The target is a DUF4387 domain-containing protein from Alphaproteobacteria.

Target sequence: MRLKELVKKIRSKNAGPFLLTIDIFCSDKKNFETIIQNITKIAISKLYKIPKNQINIFPMKQLNIIKITIPRPNIQGSSKDRDLHGASFGIILEELKIK

Starting nanobody, numbered sequentially along the chain: QVQLVESGGGLVQAGDSLRLSCAASGRTDILYVMGWFRQAPGKERERVASIFLRTGSTDYADSVKGRFTISRDNAKRTLYLQMNTLKPEDTAVYYCAAETESGKAYWGQGTQVTVSS

Folding the sequences together gives this model.
């Protein structure tokens, strides 16, 4: 199954000049526990091609939220890339396969 | 509050080296990542290099890889950018920047680097 099936919402945005944040709003506590087992630094590093030591994952169990912080991409060139101001990272994460 | 003050800019010839410094003061313990941006006339500001303060992990723009090195001296609370093999296209105002984990950003006033051919 894919991550988007277990969540209320995934939101990604630029936090500041260096960092992008992704908030995973899990549907319930059961889905939170399932998702946290799959959202690892290794998985995020592989998905986005980012070194593991630049990734932070903050589970917020009482809120059923998982916050992920990664470096912003160096976007060059086309206006299409600029329009994705970080939002596309949430969309890519939605397609992550969960076991 | 955090204050960042850059220094070390100037006029150099192509092929020369230059080292920029960024002195950080105030609540520097809250900073998570620091780095350098640059802006040439008529162009958008672009990231040059960054360093994650907890892990020491660095990242560079492709245009400067192998020529520029970011580093820090924690005792002096100073960030450096060593710029080797400078090219005219490196001409820009260089800005030191820092960011907390929550995304609060701090910027220096910038230092001019001009590389003549």
């Amino acid at each position: 199954m894919r991550l988007k099936e277990l969540v209320k919402k995934i939101r990604s945005k630029n936090a500041g000049p260096f960092l992008l944040t992704i908030d995973i709003f899990c549907s319930d506590k059961k889905n939170f526990e399932t998702i946290i087992q799959n959202i690892t630094k290794i998985a995020i590093s592989k998905l986005y091609k980012i070194p593991k030591n630049q990734i932070n994952i903050f589970p917020m169990k009482q809120l059923n939220i998982i916050k992920i912080t990664i470096p912003r991409p160096n976007i060059q060139g086309s206006s299409k890339d600029r329009d994705l101001h970080g939002a596309s990272f949430g969309i890519i994460l939605e397609e992550l396969k969960i076991k | 509050q955090v204050q960042l003050v850059e220094s070390g800019g100037g006029l150099v010839q192509a092929g020369d080296s230059l080292r920029l410094s960024c002195a950080a003061s105030g609540r520097t313990d809250i900073l998570y990542v620091m780095g350098w941006f640059r802006q040439a006339p008529g162009k958008e500001r672009e990231r040059v290099a960054s360093i994650f303060l907890r892990t020491g992990s660095t990242d560079y723009a492709d245009s400067v890889k192998g020529r520029f090195t970011i580093s820090r001296d924690n005792a002096k609370r100073t960030l450096y950018l060593q710029m080797n093999t400078l090219k005219p296209e490196d001409t820009a105002v260089y800005y030191c920047a820092a960011e907390t984990e929550s995304g609060k950003a701090y910027w220096g006033q910038g230092t001019q680097v001009t590389v003549s051919s």

Every structure and effect on binding described here is a computed estimate, and none has been measured.

What happens when the nanobody takes V33M in CDR1, with R54T and S57A in CDR2? The variant scores below the starting design, which remains the working design. Binder Val33 rests against target Phe18 and Leu19, Ser57 hydrogen-bonds to target Asn53 and Gln54, and Arg54 only grazes target Asn56. Alanine has no hydroxyl to offer, and methionine may be too long for valine's place. The variant has no reliable pose, so these explanations are inferences.

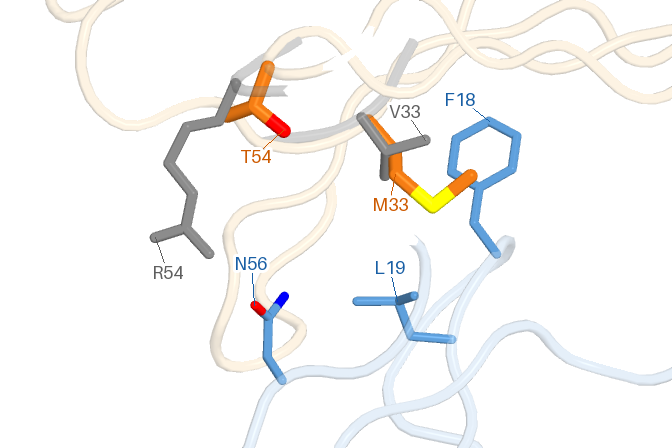
V33M and R54T are shown near target Phe18, Leu19 and Asn56, with old side chains in gray, new ones in orange and target residues in blue. The close-ups each come from a single predicted structure, whose polar contacts are dashed; the text counts only contacts that most of the models share.

How does the nanobody fare with S57N and D59N in CDR2, plus A97L and E101D in CDR3? Predicted binding is much weaker, and the swaps are dropped. They alter the hydrogen-bonding Ser57, enlarge Ala97 where it meets target Phe18, and shorten Glu101, which bonds to target Asn56 and lies against target Phe58. Binder Asp59 has little contact to lose. Crowding at Phe18 is plausible, but the new contacts cannot be read with confidence.

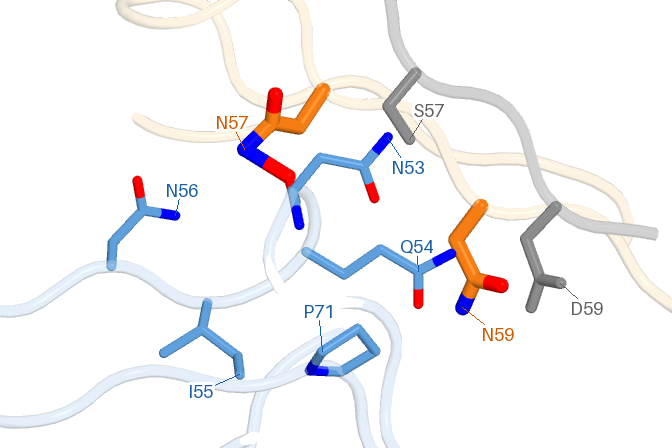
S57N and D59N appear beside target Asn53, Gln54, Asn56 and Pro71.

What do G35M, F52L, D59E and A105M, spread over all three CDRs, do together? They come out far behind in the prediction and are not kept. Binder Phe52 lies across target Leu19, Gln54 and Pro71, and leucine offers a smaller, nonaromatic surface. The methionines replace tiny residues near target Phe18 and Pro17, where room may be scarce. No dependable complex emerges to separate these possibilities.

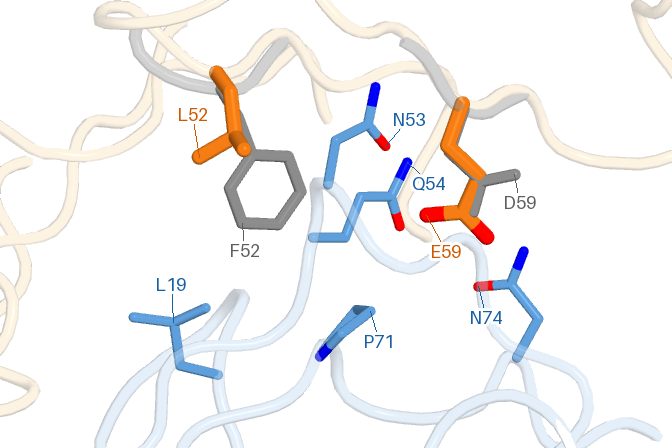
D59E and F52L are overlaid on the earlier pose, near target Leu19, Gln54, Pro71 and Asn74.

What about F52W and T58V in CDR2, with E101D and G103R in CDR3? This step scores far above the starting design, and the variant becomes the working design with all four swaps. Binder Trp52 meets the same target residues as phenylalanine did, Leu19, Gln54 and Pro71, and its larger ring may cover them better. Arg103 packs against target Lys13 and Ala15, reaching surface that glycine could not, although it brings two positive charges close together.

There are losses too. Val58 lacks the backbone hydrogen bond that Thr58 made with target Gln54, Asp101 gives up the bond to target Asn56 and the contact with target Phe58, and Glu99 slips off target Pro17. The added packing may outweigh these, but no single swap can be credited.

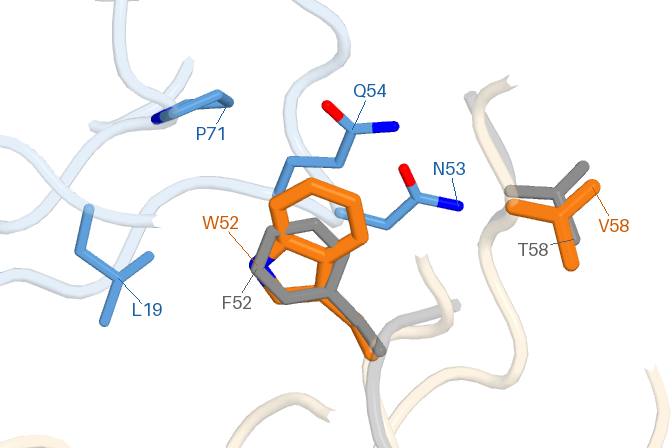
F52W and T58V are drawn with target Leu19, Asn53, Gln54 and Pro71.

How does the working design respond to V33Q, S50N, R54S and R103K? The combination is computed to be strongly unfavorable and is set aside. Binder Val33 and Ser50 both touch target Phe18, and longer polar amides may suit that greasy ring poorly. Lysine at 103 retains the positive charge that sits near target Lys13, while Arg54 has only a marginal contact. The prediction settles on no clear pose for the variant.

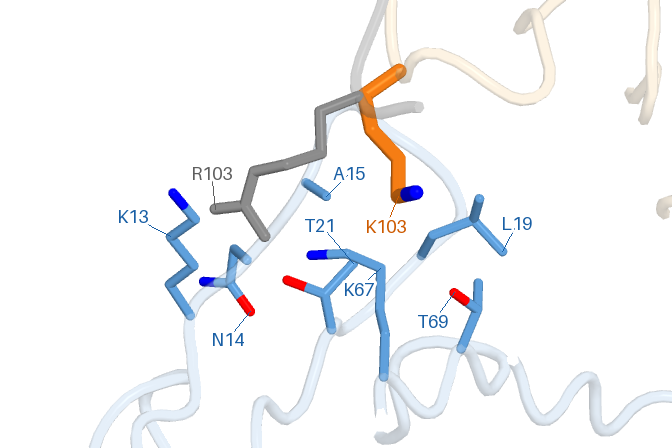
R103K is shown among target Lys13, Ala15, Leu19 and Thr21.

Where does a step with Y32R in CDR1 and S50T, S57T and D59P in CDR2 land? It lands far below the working design in the prediction, so nothing carries forward. Binder Tyr32, which lies against target Leu19 and Asn56, loses its ring. The threonines keep the serine hydroxyls but add branching beside target Phe18 and Gln54, and proline removes a backbone hydrogen-bond donor, which could disturb the nanobody's own strand. With the docking uncertain, the cause stays open.

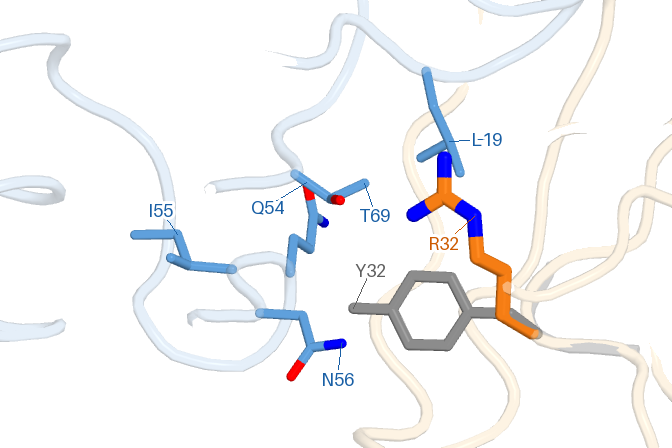
Y32R is placed on the earlier pose, near target Leu19, Gln54 and Asn56.

What follows from three CDR3 swaps, A97W, E99Y and R103I? Predicted binding falls sharply, and the working design stands. Binder Glu99 hydrogen-bonds to the backbone of target Gly16, Phe18 and Leu19. A carboxylate is well suited to gathering a loop's backbone NH groups, and tyrosine is unlikely to copy that arrangement. Tryptophan also puts a very large ring where Ala97 already touches target Phe18, and isoleucine shortens the reach of position 103. No trustworthy pose is available to confirm any of this.

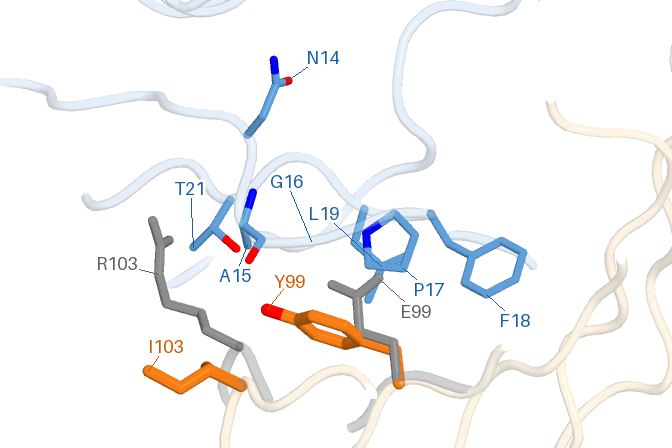
E99Y and R103I are superimposed on the earlier pose, beside the target stretch from Asn14 to Leu19.

What is the effect of V33S, S50G, T55H and R103K? The variant scores far below the working design and is discarded. The first two swaps trim binder side chains that touch target Phe18, possibly leaving its ring less well enclosed. Histidine replaces Thr55, which rests on target Asn53 and bonds to its backbone, and lysine again keeps the charge at 103. Where the new side chains would sit is unresolved.

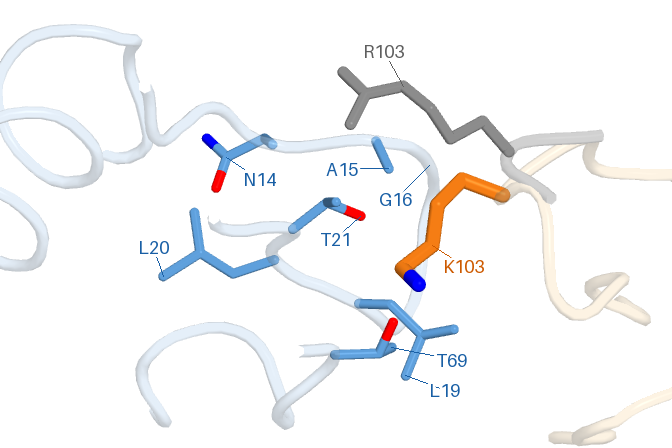
R103K is laid onto the earlier pose, with target Ala15, Gly16, Leu19 and Thr21 nearby.

How do G35A, D59S and A105N, one in each CDR, compare with the working design? They come out far behind in the prediction and are dropped. Binder Gly35 only brushes target Phe18, Asp59 is at the fringe of target Gln54 and Asn74, and Ala105 sits against target Pro17. A polar amide may be a poor partner for that proline ring. Still, these light contacts do not readily explain so large a drop, and the variant cannot be placed reliably.

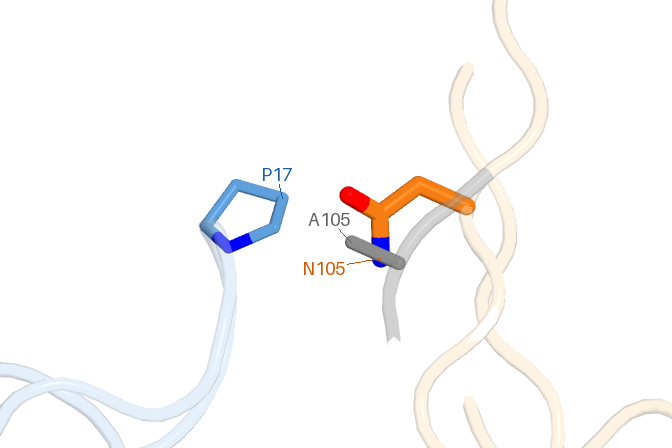
A105N is shown next to target Pro17.

What if R54Y and T55D in CDR2 accompany R103K? Modelled binding is much weaker, so the working design is unchanged. Binder Arg54 makes little contact, but Thr55 hydrogen-bonds to the backbone of target Asn53. Aspartate normally cannot donate a hydrogen bond as a hydroxyl can, which may matter here, though there is no firm pose to check. Every variant with Lys103 has carried other swaps, so its own effect is unknown.

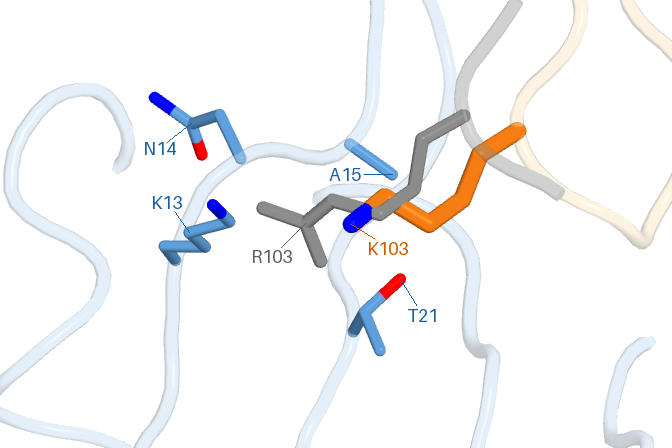
R103K appears with target Lys13, Asn14, Ala15 and Thr21.

What does the prediction make of G35Y, S57T and R103I? It finds them strongly unfavorable, and they are left behind. Tyrosine adds a whole ring at binder position 35, close to target Phe18, and threonine may alter how the hydroxyl at 57 faces target Asn53 and Gln54. Isoleucine removes the like-charge pairing with target Lys13, but any benefit is invisible in this combination, which yields no convincing complex.

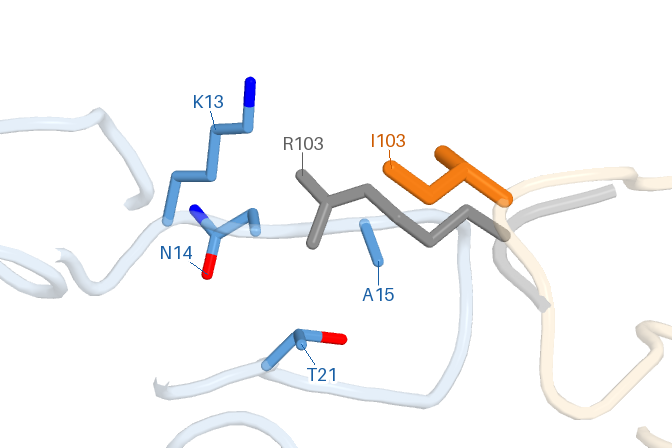
R103I is set on the earlier pose, near target Lys13, Asn14, Ala15 and Thr21.

How does a variant with V33Y, S57R and D101I perform? It scores far below the working design and is not kept. Two small binder residues that already touch the target become large ones: Val33 at target Phe18 and Leu19, and Ser57 at target Asn53 and Gln54. Asp101 only skims target Asn56 and Thr69. Overfilling the first two sites is a reasonable guess, though the pose is too uncertain to show it.

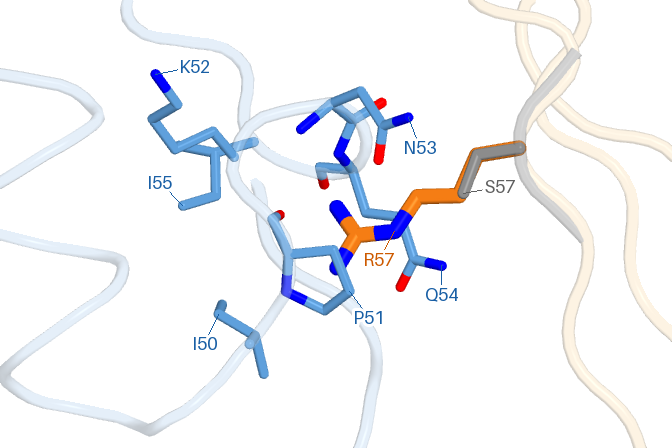
S57R is overlaid on the earlier pose, along the target segment from Ile50 to Ile55.

What comes of S57Y, V58L and D59N in CDR2, together with A97L? Predicted binding is far weaker, and the working design stays. Binder Val58 and Asp59 are peripheral, whereas Ser57 bonds to target Asn53 and Gln54, and Ala97 touches target Phe18. Tyrosine has a hydroxyl but holds it much farther from the backbone than serine does. That mismatch, or leucine's bulk at 97, may be why no clear binding arrangement appears.

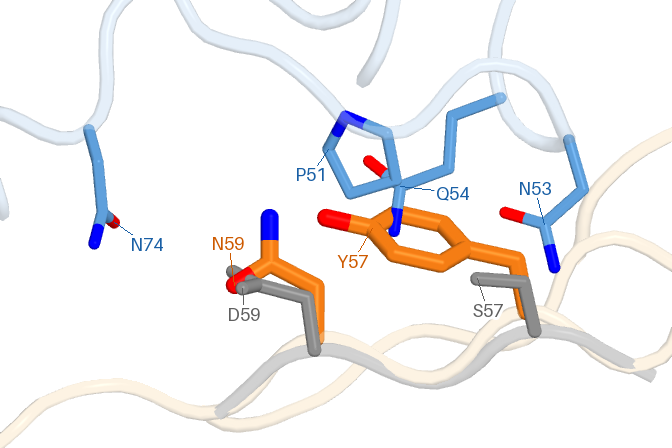
S57Y and D59N are mapped onto the earlier pose, near target Pro51, Asn53, Gln54 and Asn74.

What happens with Y32D and G35F in CDR1, plus R103G? The variant comes out far behind in the prediction and is dropped. It removes the binder side chains that pack against target Leu19 and Asn56 (Tyr32) and target Lys13 and Ala15 (Arg103), while adding a ring near target Phe18. The new contacts are unknown, but every replacement of Gly35 so far has been part of a losing set, which suggests little spare room there.

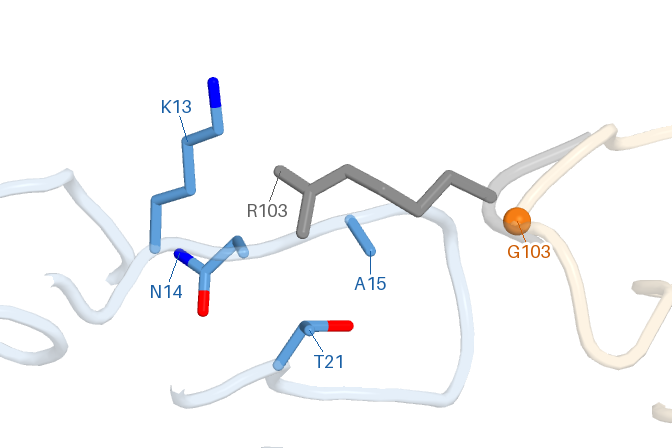
R103G is displayed on the earlier pose, beside target Lys13, Asn14, Ala15 and Thr21.

How does V33Y fare alongside the CDR3 swaps T100I and D101Q? The set is computed to be very unfavorable, and the working design holds. Binder Thr100 scarcely reaches target Leu19, and Asp101 is just as loosely engaged with target Asn56 and Thr69. Suspicion therefore falls on replacing Val33, the only one of the three that packs closely, although the variant gives no dependable pose and the swap is not tested alone.

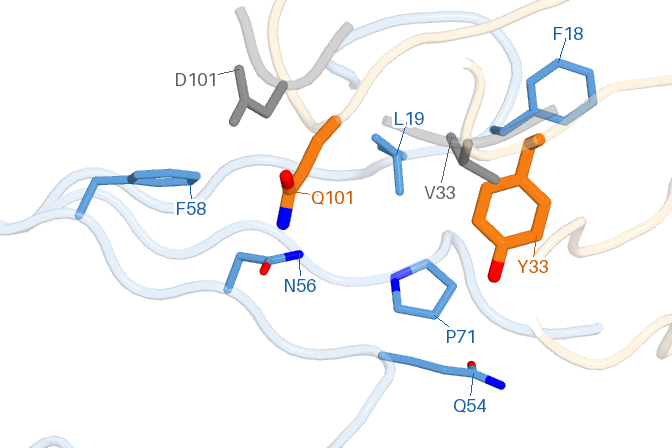
V33Y and D101Q are drawn near target Phe18, Leu19, Asn56 and Phe58.

What is the result of M34R in CDR1, with E99D and R103G in CDR3? This step scores below the working design and is not adopted. Binder Arg34, like methionine before it, hardly touches target Phe18. The shorter Asp99 still bonds to the backbone of target Phe18 and Leu19 and now packs against Pro17, but loses the bond to Gly16. Gly103 gives up arginine's packing on target Lys13 and Ala15.

Elsewhere, binder Tyr32 and Arg54 gain bonds to target Asn56 and Ala97 gains contact with target Pro17, while Thr55 leaves target Asn53 and Ser57 loses its bond to target Gln54. The losses apparently outweigh the gains.

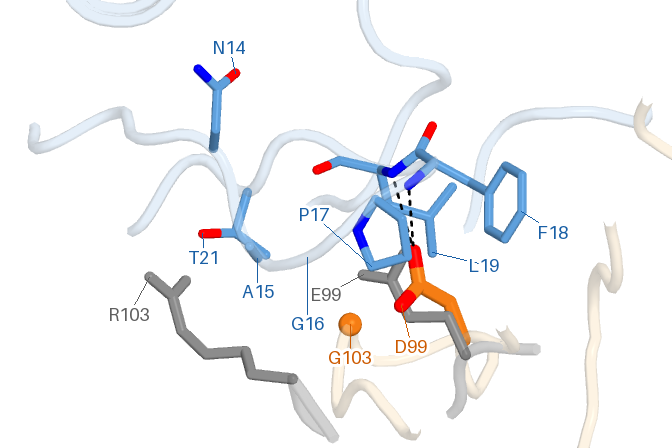
E99D and R103G are shown with target Ala15, Gly16, Pro17, Phe18 and Leu19.

What do Y32R, S50R and R103F, one in each CDR, bring? Predicted binding is stronger, and all three swaps enter the working design. Binder Arg50 reaches beyond serine's contact with target Phe18, hydrogen-bonding to the backbone of target Phe18 and Arg72 and packing against Phe18 and Pro71. Phe103 spreads over target Ala15, Leu19, Thr21, Lys67 and Thr69 without the like-charge pairing with Lys13. An uncharged ring plausibly suits the carbon-rich parts of those strand residues.

The pose shifts as well. Framework Arg47 gains a bond to the backbone of target Arg72, while Glu99 loses its bonds to target Gly16 and Leu19. Arg32 only grazes target Asn56, so tyrosine's packing there seems dispensable in this setting. Positions 50 and 103 are the likelier sources of the gain, though neither is isolated.

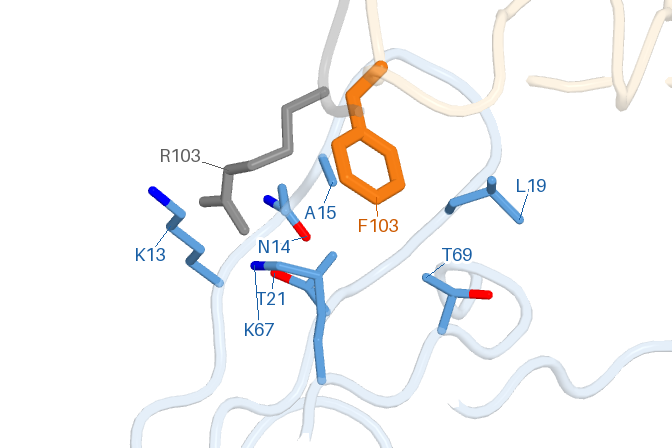
R103F is drawn with target Ala15, Leu19, Thr21, Lys67 and Thr69.

What happens when R50S, W52F and F103G restore three starting residues and R54E is added? The variant scores far below the working design, which is retained. Binder Ser50 keeps only the contact with target Phe18, Gly103 leaves the strand surface largely uncovered, and Arg47 loses its bonds to target Arg72 and Asn74. Phe52 meets the same partners as tryptophan, and neither residue at binder position 54 makes steady contact. Glu99 recovers its bonds to target Gly16 and Leu19, and Asp101 meets target Phe58, but these do not compensate. The result supports the joint value of Arg50, Trp52 and Phe103.

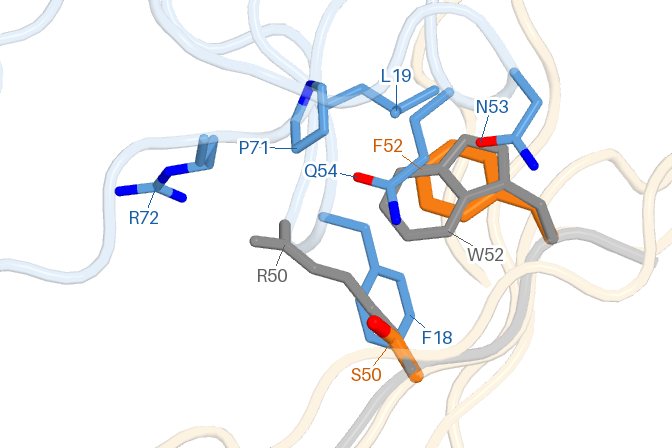
W52F and R50S appear with target Phe18, Leu19, Gln54, Pro71 and Arg72.

How do R32G, D59F, F103Y and A105I fare? They come out far behind in the prediction and are not taken up. Binder Arg32 and Asp59 have only glancing contacts. Tyrosine adds a hydroxyl to the ring that packs against target Ala15, Leu19 and their strand neighbors, and isoleucine adds bulk where Ala105 meets target Pro17. Either could upset a close fit, but no reliable pose shows which swap matters.

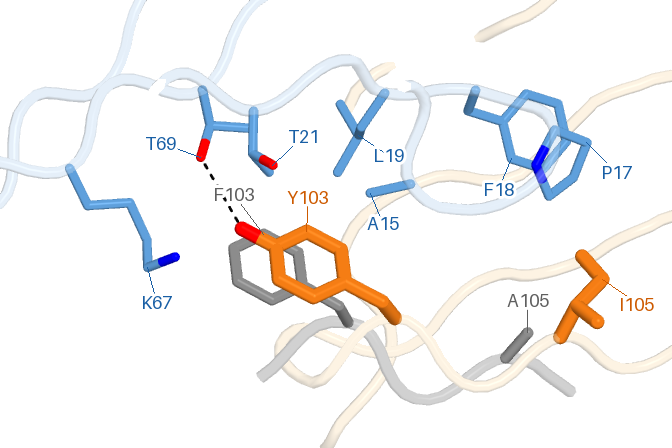
F103Y and A105I are shown near target Ala15, Pro17, Leu19, Thr21 and Thr69.

The best design overall differs from the start by Y32R, S50R, F52W, T58V, E101D and G103F. It scores far above the starting nanobody, and its predicted interface is moderately confident.

Final sequence: QVQLVESGGGLVQAGDSLRLSCAASGRTDILRVMGWFRQAPGKERERVARIWLRTGSVDYADSVKGRFTISRDNAKRTLYLQMNTLKPEDTAVYYCAAETDSFKAYWGQGTQVTVSS

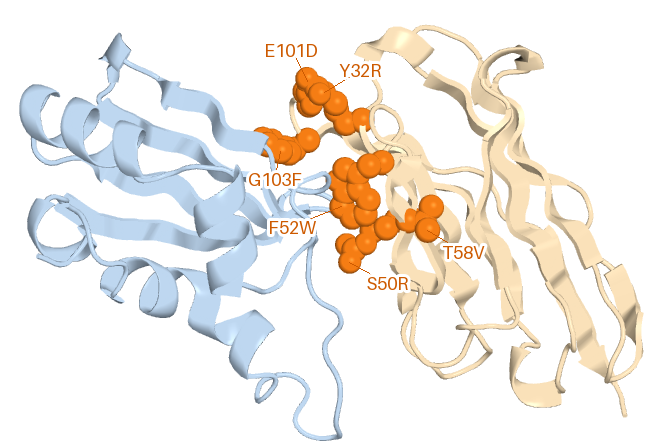
The whole final complex is shown with the target in pale blue, the binder in pale orange and the side chains that differ from the start as orange spheres.

The predictions favor a binder that encloses target Pro17, Phe18 and Leu19. Compact Val33, Ala97 and Ala105 do this together with the framework rings of Phe37 and Trp107. Large aromatic side chains are favored on either side, with Trp52 over target Leu19, Gln54 and Pro71, and Phe103 over target Ala15, Leu19, Thr21, Lys67 and Thr69.

The favored polar contacts are largely with the target's backbone. Binder Arg47 and Arg50 supply long hydrogen-bond donors to the loops around target Phe18 and Arg72, even though Arg47 sits near Arg72's positive charge. Glu99 offers an acceptor to the backbone of target Phe18, and the small hydroxyl side chains of Thr55 and Ser57 suit target Asn53 and Gln54.

The predictions argue against adding bulk at binder positions 35, 97 and 105, replacing Val33, Thr55 or Ser57, or stripping back positions 50, 52 and 103 together. Because every step combines several swaps, these are patterns across variants, and the effect of any one swap remains uncertain.